Designing a nanobody against a putative quinol monooxygenase

An isoleucine on a strand of this putative quinol monooxygenase from Stackebrandtia offers a binder both a hydrophobic side chain to pack against and a backbone open to hydrogen bonding. Beside it lies a helical surface that mixes nonpolar and charged residues. Every structure and effect described here is predicted, and none rests on a binding measurement.

Target sequence, possibly one domain of the protein: MVHVTVRARRDRRDEAIAALRRMQESTRRFDAGCLGYAFSVDLDDDCVFRCVETWRDIAALRAHLHADHMREPDAVLEETTTGPAAITVFDATAIDDWRAAVAADLSPIGRAPIPGTVWCRP

Starting nanobody: QVQLQESGGGLVQAGGSLRLSCAASGRTDSIYIMGWFRQAPGTEREFVAAIQTLLLDTYYADSVKGRFTISIDKAKNTVYLQMNSLKPEDTAVYYCAASFSFRDFDKYNYWGQGTQVTVSS

Predicted starting complex, target first:
């Protein structure tokens, strides 16, 4: 799982949003190992955008980091944001039945997401 | 701003080892690539090794593969270059470099002042 935060320049916000949209569309289309990729705007600061990314495995994330379709939107974001993206990578496993796991000893560490599942599962 | 300070250079006999260090200070939380370059007199600066800090992937020039190892201590914001089986051809000024990019190994935003490595026969 990956968390990304970017801050658009106020005077270049629409250009930044357009680049983020292209990045989201191309990632969903061309990065086969992508299980979830969506940008959201911060409720308190409309120049702050966040992405929570879910990848099948580290190899899929590595392929995305080298993908040619990311070059153009990254170049636009370098000019339209106030600084570099904040990026954090997590090794995380979803808990499918978290209510049952909380009621018992919590033990399901290291489980991969089930293929074909949506990004967020209860 | 990021400042890079190299250390650990010196004179060593062929077949010997050295460990270079590069301490990063300033705005280091957005550094996603750190690398080592070298330049001998009368030559262009050449790539030696790099580490991508998100996945800890490492990259090496063919001339140093199997002899040099790059590593990072994120708690100290310090990258290391362990140089083993040194040859006279490894004699150069070694430069630390850092990038805000996470994918472009040709683009570095910051450079250190360099540390001399001399390998005698």

Numbering is sequential along each chain and follows no antibody scheme. The isoleucine is the target's Ile87, and the binder meets it with Tyr32 of CDR1, Leu54 of CDR2 and Phe102 of CDR3. Elsewhere, CDR2 rests on the helix that carries the target's Arg62 and Leu65, while CDR3 forms salt bridges with its Asp74 and Glu78. Substitutions are always in the binder, and each variant is compared with the parent, the best design up to that point.

F102P replaces a CDR3 phenylalanine that packs on the target's Leu65 and Ile87. The variant outperforms the starting design in silico and becomes the parent. Proline keeps only the Ile87 contact, so added packing does not explain the gain. Its ring restricts the backbone and may help hold the loop in a suitable shape.

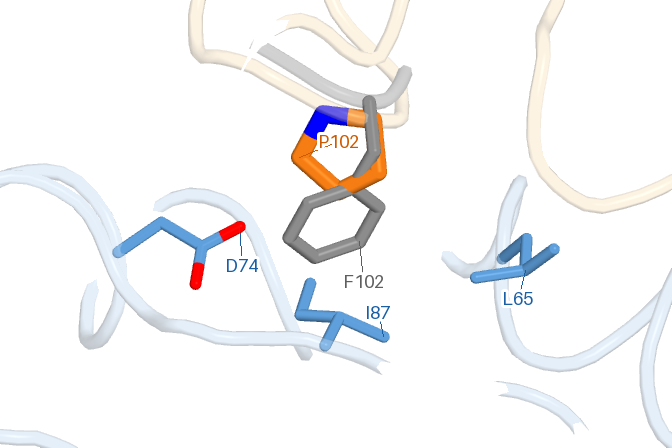
F102P near the target's Leu65, Asp74 and Ile87, with the old side chain in gray, the new one in orange and target residues in blue. Only one of the repeated predictions is pictured each time, with dashes for its possible hydrogen bonds; the text follows the consensus of the predictions, so the two can differ.

Q52Y/L54F alters CDR2, where Gln52 grazes the target's Leu65 and Leu54 packs on its Ile87 and Val89. The variant scores far below the parent and is set aside. No reliable binding pose emerges. The aromatic rings may be too bulky for this space, though either substitution could be responsible.

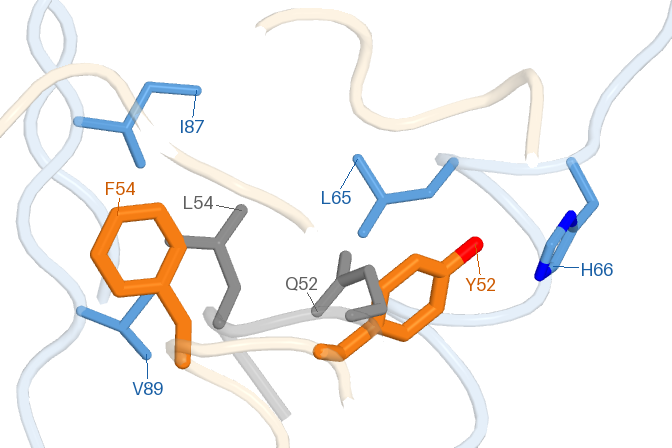
Q52Y/L54F with the target's Leu65, His66, Ile87 and Val89.

In F100M/K107N, the residues replaced are CDR3's Phe100, which lies against the target's Pro84, and Lys107, which forms a salt bridge with its Glu78. The predicted effect is negative, and the parent stays. Methionine still packs on Pro84, but asparagine finds no lasting contact. Losing the charge pair is a plausible cost, as is losing the ring, and this variant cannot separate them.

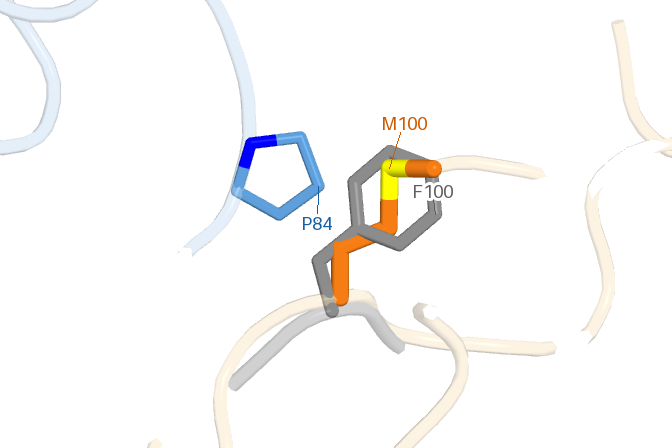
F100M beside the target's Pro84.

S30Y/Y59F/R103K spans all three loops. The binder's Ser30 touches the target's Pro84, and its Tyr59 hydrogen-bonds to the target's His66. Its Arg103 hydrogen-bonds to the backbone of the target's Leu65, packs on Leu65, Met70 and Asp74, and forms a salt bridge with Asp74. The combination underperforms in silico and is dropped. The new tyrosine extends to the target's Ala85 and Ala86, but phenylalanine has no hydroxyl for His66. Lysine keeps the salt bridge while losing the backbone bond and Met70. Together these losses may outweigh the extra packing.

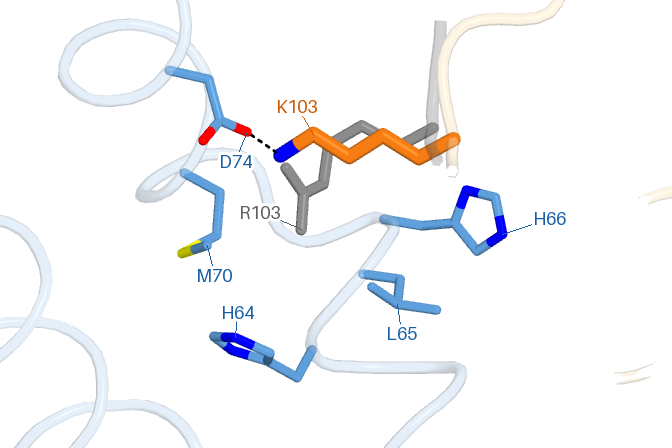
R103K among the target's His64, Leu65, His66, Met70 and Asp74.

Y32F/Y59W/R103S again replaces the binder's Tyr59 and Arg103, with the contacts just described. It also changes Tyr32, which packs on the target's Ile87 and hydrogen-bonds to the backbone of Ala85 and Ile87. The modelled interface deteriorates sharply, leaving the parent in place. The variant cannot be positioned with confidence, and with several polar interactions at stake, no one substitution can be blamed.

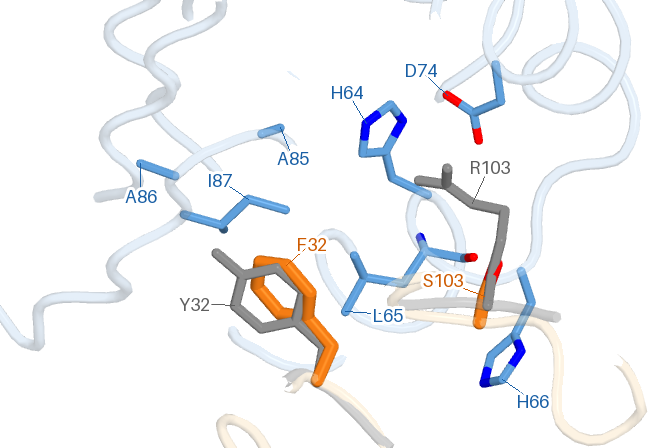
Y32F and R103S, laid onto the parent's pose, near target residues including Leu65, Asp74, Ala85 and Ile87.

L54S changes only the CDR2 leucine that rests on the target's Ile87 and Val89. Predicted affinity is much lower, and the leucine is kept. There is no trustworthy pose to inspect, but a small polar serine would be expected to cover these hydrophobic side chains poorly. Together with the earlier phenylalanine variant, this suggests a need for a medium-sized nonpolar residue, although only serine is tested alone.

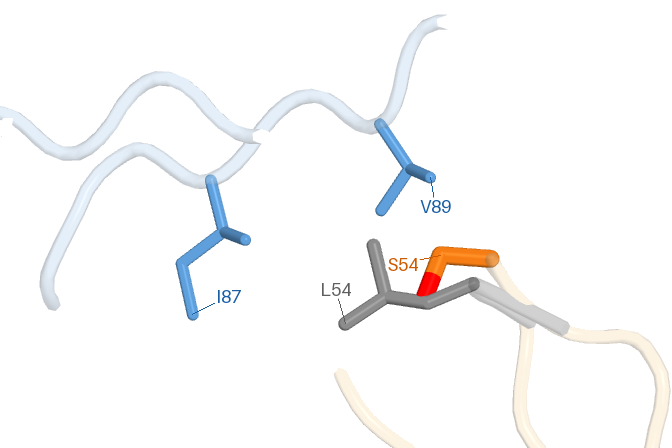
L54S, laid onto the parent's pose, beside the target's Ile87 and Val89.

Y32F on its own removes just the hydroxyl from the tyrosine that bonds to the backbone of the target's Ala85 and Ile87. It scores far below the parent and is discarded, with no dependable pose. A hydroxyl can both donate and accept hydrogen bonds, so it suits an exposed strand backbone. A bare ring may cover those polar groups without satisfying them. This substitution alone could account for the result of Y32F/Y59W/R103S.

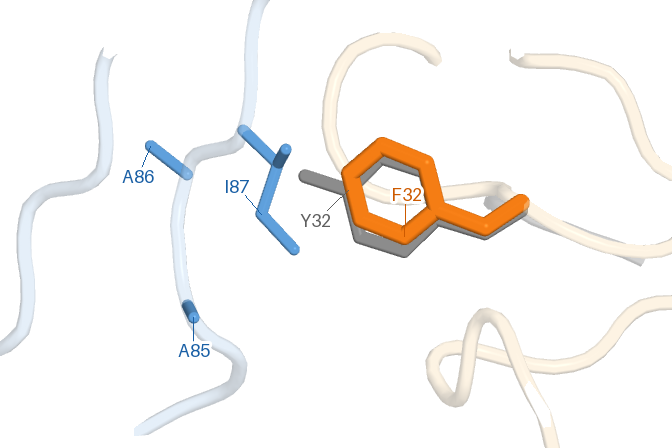
Y32F next to the target's Ala85, Ala86 and Ile87.

N109K changes a CDR3 residue that has no persistent contact with the target. The predicted effect is positive, and lysine is carried forward. It makes no steady contact either, so the contacts leave the gain unexplained. An influence on loop shape or long-range electrostatics is possible.

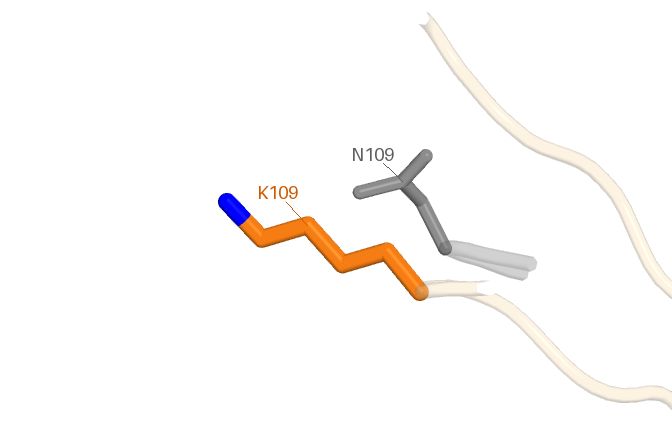
N109K, with no target residue close enough to be drawn.

R103H returns to the CDR3 arginine that lies on the target's Leu65 and Met70 and pairs with its Asp74. This variant underperforms the parent in silico and is not kept. Histidine preserves the packing and the backbone hydrogen bond, but the salt bridge disappears. The binder's Ser101 gains a hydrogen bond to the target's Asp74, and its Asp106 a salt bridge with the target's Arg71. These apparently do not make up for leaving Asp74 without a positive partner.

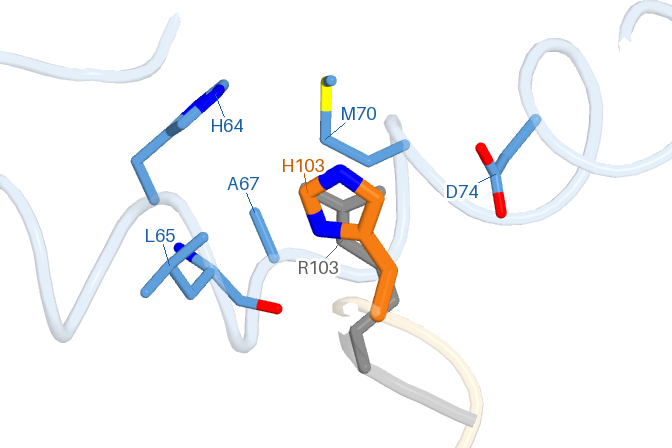
R103H with the target's His64, Leu65, Ala67, Met70 and Asp74.

R27M/L55V/R103N replaces the same arginine along with CDR1's Arg27, which packs on the target's Pro84, and CDR2's Leu55, which sits against its Ile58, Leu61, Arg62 and Leu65. Predicted affinity is far lower, so the parent stands. No convincing pose is found. Valine may be too short for the helical patch, and asparagine cannot form a salt bridge, but the individual costs are unknown.

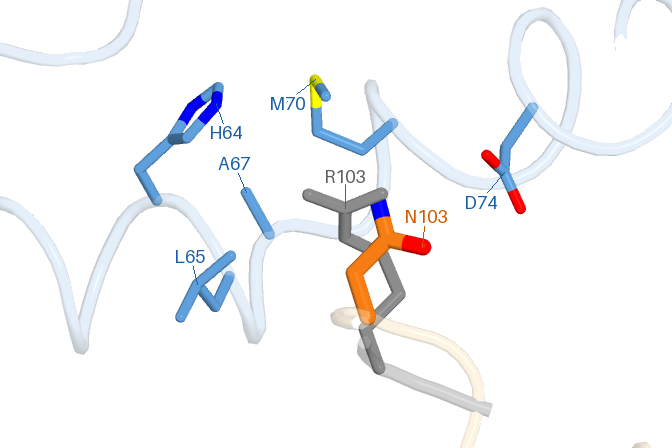
R103N near the target's His64, Leu65, Ala67, Met70 and Asp74.

Q52D puts a negative charge in place of the CDR2 glutamine that only brushes the target's Leu65. The modelled interface deteriorates greatly, and glutamine stays. The variant has no reliable pose, a result that so faint a contact does not explain. Burying a charge near leucine may be costly, or glutamine may support the binder's own loops. A structural role would also fit the earlier variant containing Q52Y.

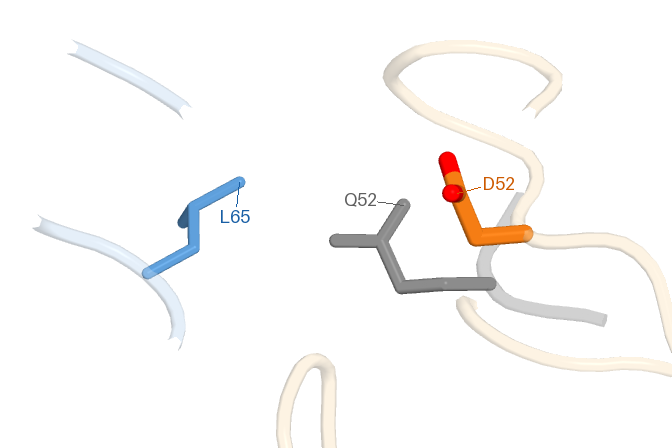
Q52D beside the target's Leu65.

F100L exchanges the CDR3 ring that packs on the target's Pro84 for a branched aliphatic side chain. It scores below the parent and is left behind. Leucine still reaches Pro84, as methionine did. Aromatic faces stack well on proline, so the likely difference is the quality of the contact.

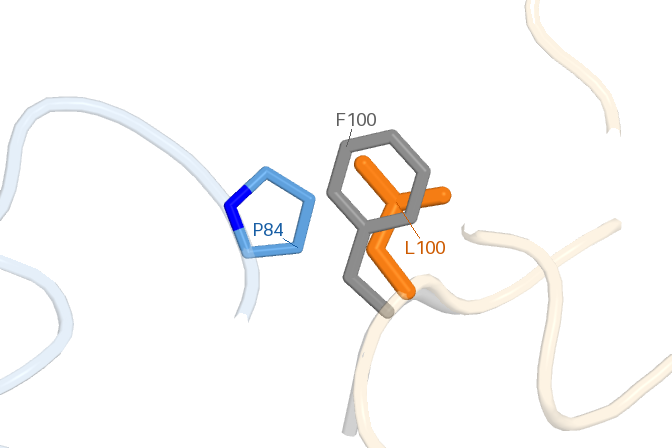
F100L against the target's Pro84.

S30G/R103Y/K107R changes the serine on the target's Pro84, the arginine on its Leu65, Met70 and Asp74, and the lysine paired with its Glu78. The modelled interface improves, and this variant becomes the parent. Glycine only skims Pro84. Tyrosine retains the packing at position 103 but loses the backbone bond and the salt bridge. The binder's new Arg107, however, bridges both Asp74 and Glu78 and packs on the target's Ala75. The binder's Ser101 also bonds to Asp74 and its Tyr32 packs on the target's Ala85, while its Phe105 loses packing on the target's His66.

Compare this with R103H, where Asp74 loses its positive partner. Here arginine's broad charged group supplies one from another position, which may free position 103 to carry a ring. That is an inference, since none of these substitutions is tested alone.

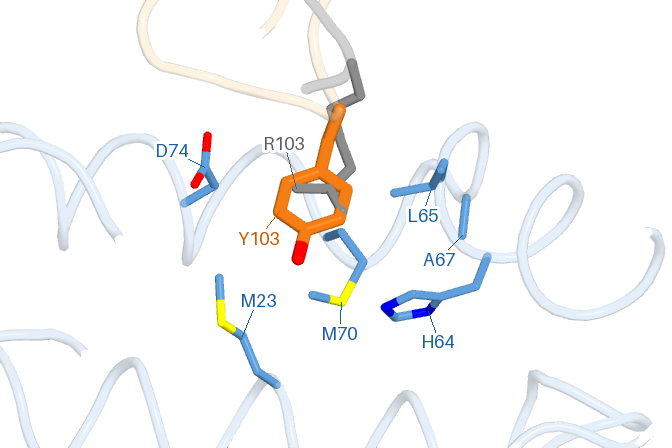
R103Y among target residues including Leu65, Met70 and Asp74.

Y32N tries a short polar side chain in place of the tyrosine that packs on, and bonds to the backbone of, the target's Ala85 and Ile87. Predicted affinity is lower, and tyrosine remains. Asparagine makes only faint contact with Ile87. The binder's Leu54 also loses the target's Val89, and its Pro102 loses Ile87. Since phenylalanine offers the ring without polarity and asparagine polarity without reach, the position seems to need both.

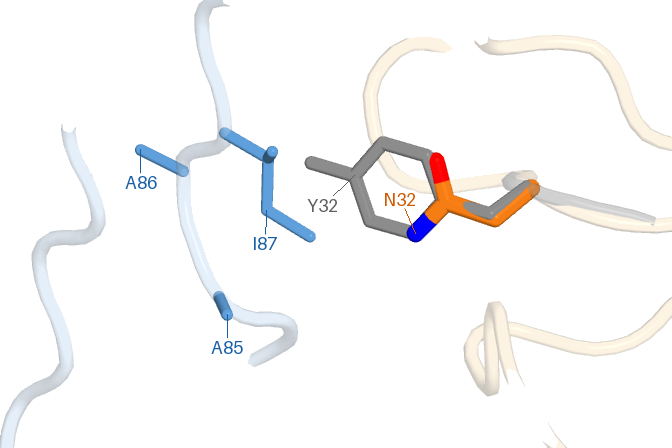
Y32N by the target's Ala85, Ala86 and Ile87.

R27K/L55F replaces the binder's Arg27, now lightly touching the target's Thr82 and Pro84, and its Leu55, set against the target's Ile58, Leu61, Arg62 and Leu65. The predicted effect is negative, so neither is adopted. Lysine makes no stable contact. Phenylalanine touches the same residues as leucine, but the neighbouring Leu54 loses the target's Val89. The larger ring may displace CDR2, though the lysine could also contribute.

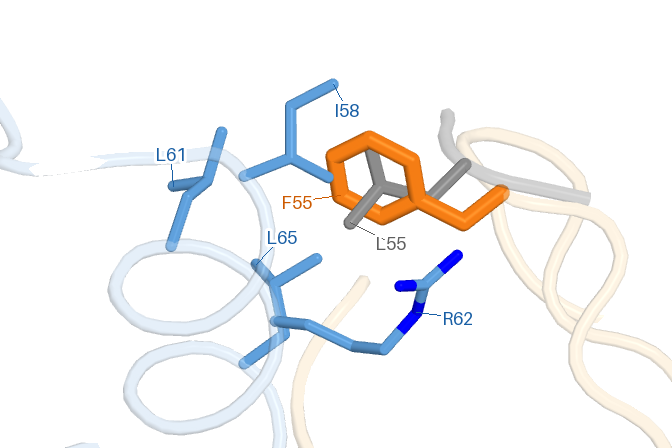
L55F against the target's Ile58, Leu61, Arg62 and Leu65.

F100W/F105L changes the CDR3 phenylalanine on the target's Pro84 and another that grazes its His66 and Arg71. The variant outperforms the parent in silico and replaces it. Tryptophan covers Pro84 and extends to the target's Gly83 and Glu78, while leucine has no steady contact. The binder's Pro102 gains packing on the target's Leu65, and its Arg107 on Glu78. A broader aromatic face fits the pattern seen with methionine and leucine at position 100, but F105L may share the credit.

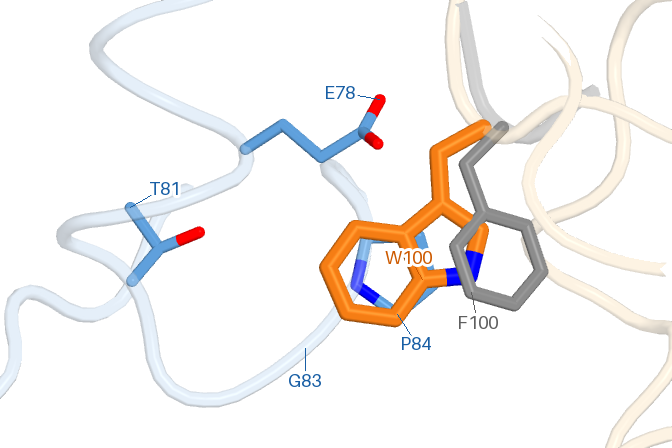
F100W with the target's Glu78, Thr81, Gly83 and Pro84.

This variant is the best design overall. It carries S30G/F100W/F102P/R103Y/F105L/K107R/N109K, scores far above the starting nanobody and has a confidently predicted interface.

Final nanobody: QVQLQESGGGLVQAGGSLRLSCAASGRTDGIYIMGWFRQAPGTEREFVAAIQTLLLDTYYADSVKGRFTISIDKAKNTVYLQMNSLKPEDTAVYYCAASWSPYDLDRYKYWGQGTQVTVSS

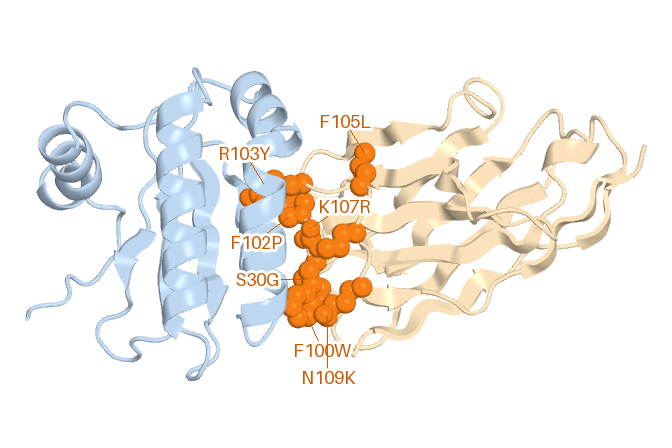
The final complex, with the target in pale blue, the binder in pale orange and side chains that differ from the start as orange spheres.

Along the target's strand, the predictions favor a tyrosine at binder position 32, bonding to the backbone of Ala85 and Ile87, and a leucine at 54 covering Ile87. On the helix spanning the target's Ile58 to Leu65, they favor leucine at binder position 55. Nearby, the binder's Asp57 pairs with the target's Arg62, and its Tyr59 bonds to His66, though neither is tested alone.

In CDR3, the predictions favor a large aromatic at 100 over the target's Pro84, proline at 102, and a side chain at 103 that covers the target's Leu65 and Met70. The target's Asp74 and Glu78 appear to want a positive partner, which the binder's Arg107 provides, while the binder's Asp106 pairs with the target's Arg71. Lysine at 109 is favored without a direct contact. The changes to avoid, by these predictions, are removing the hydroxyl or ring at 32, making 54 small and polar, placing an acid at 52, using an aliphatic residue at 100, and removing a charge partner from Asp74 or Glu78 without supplying another.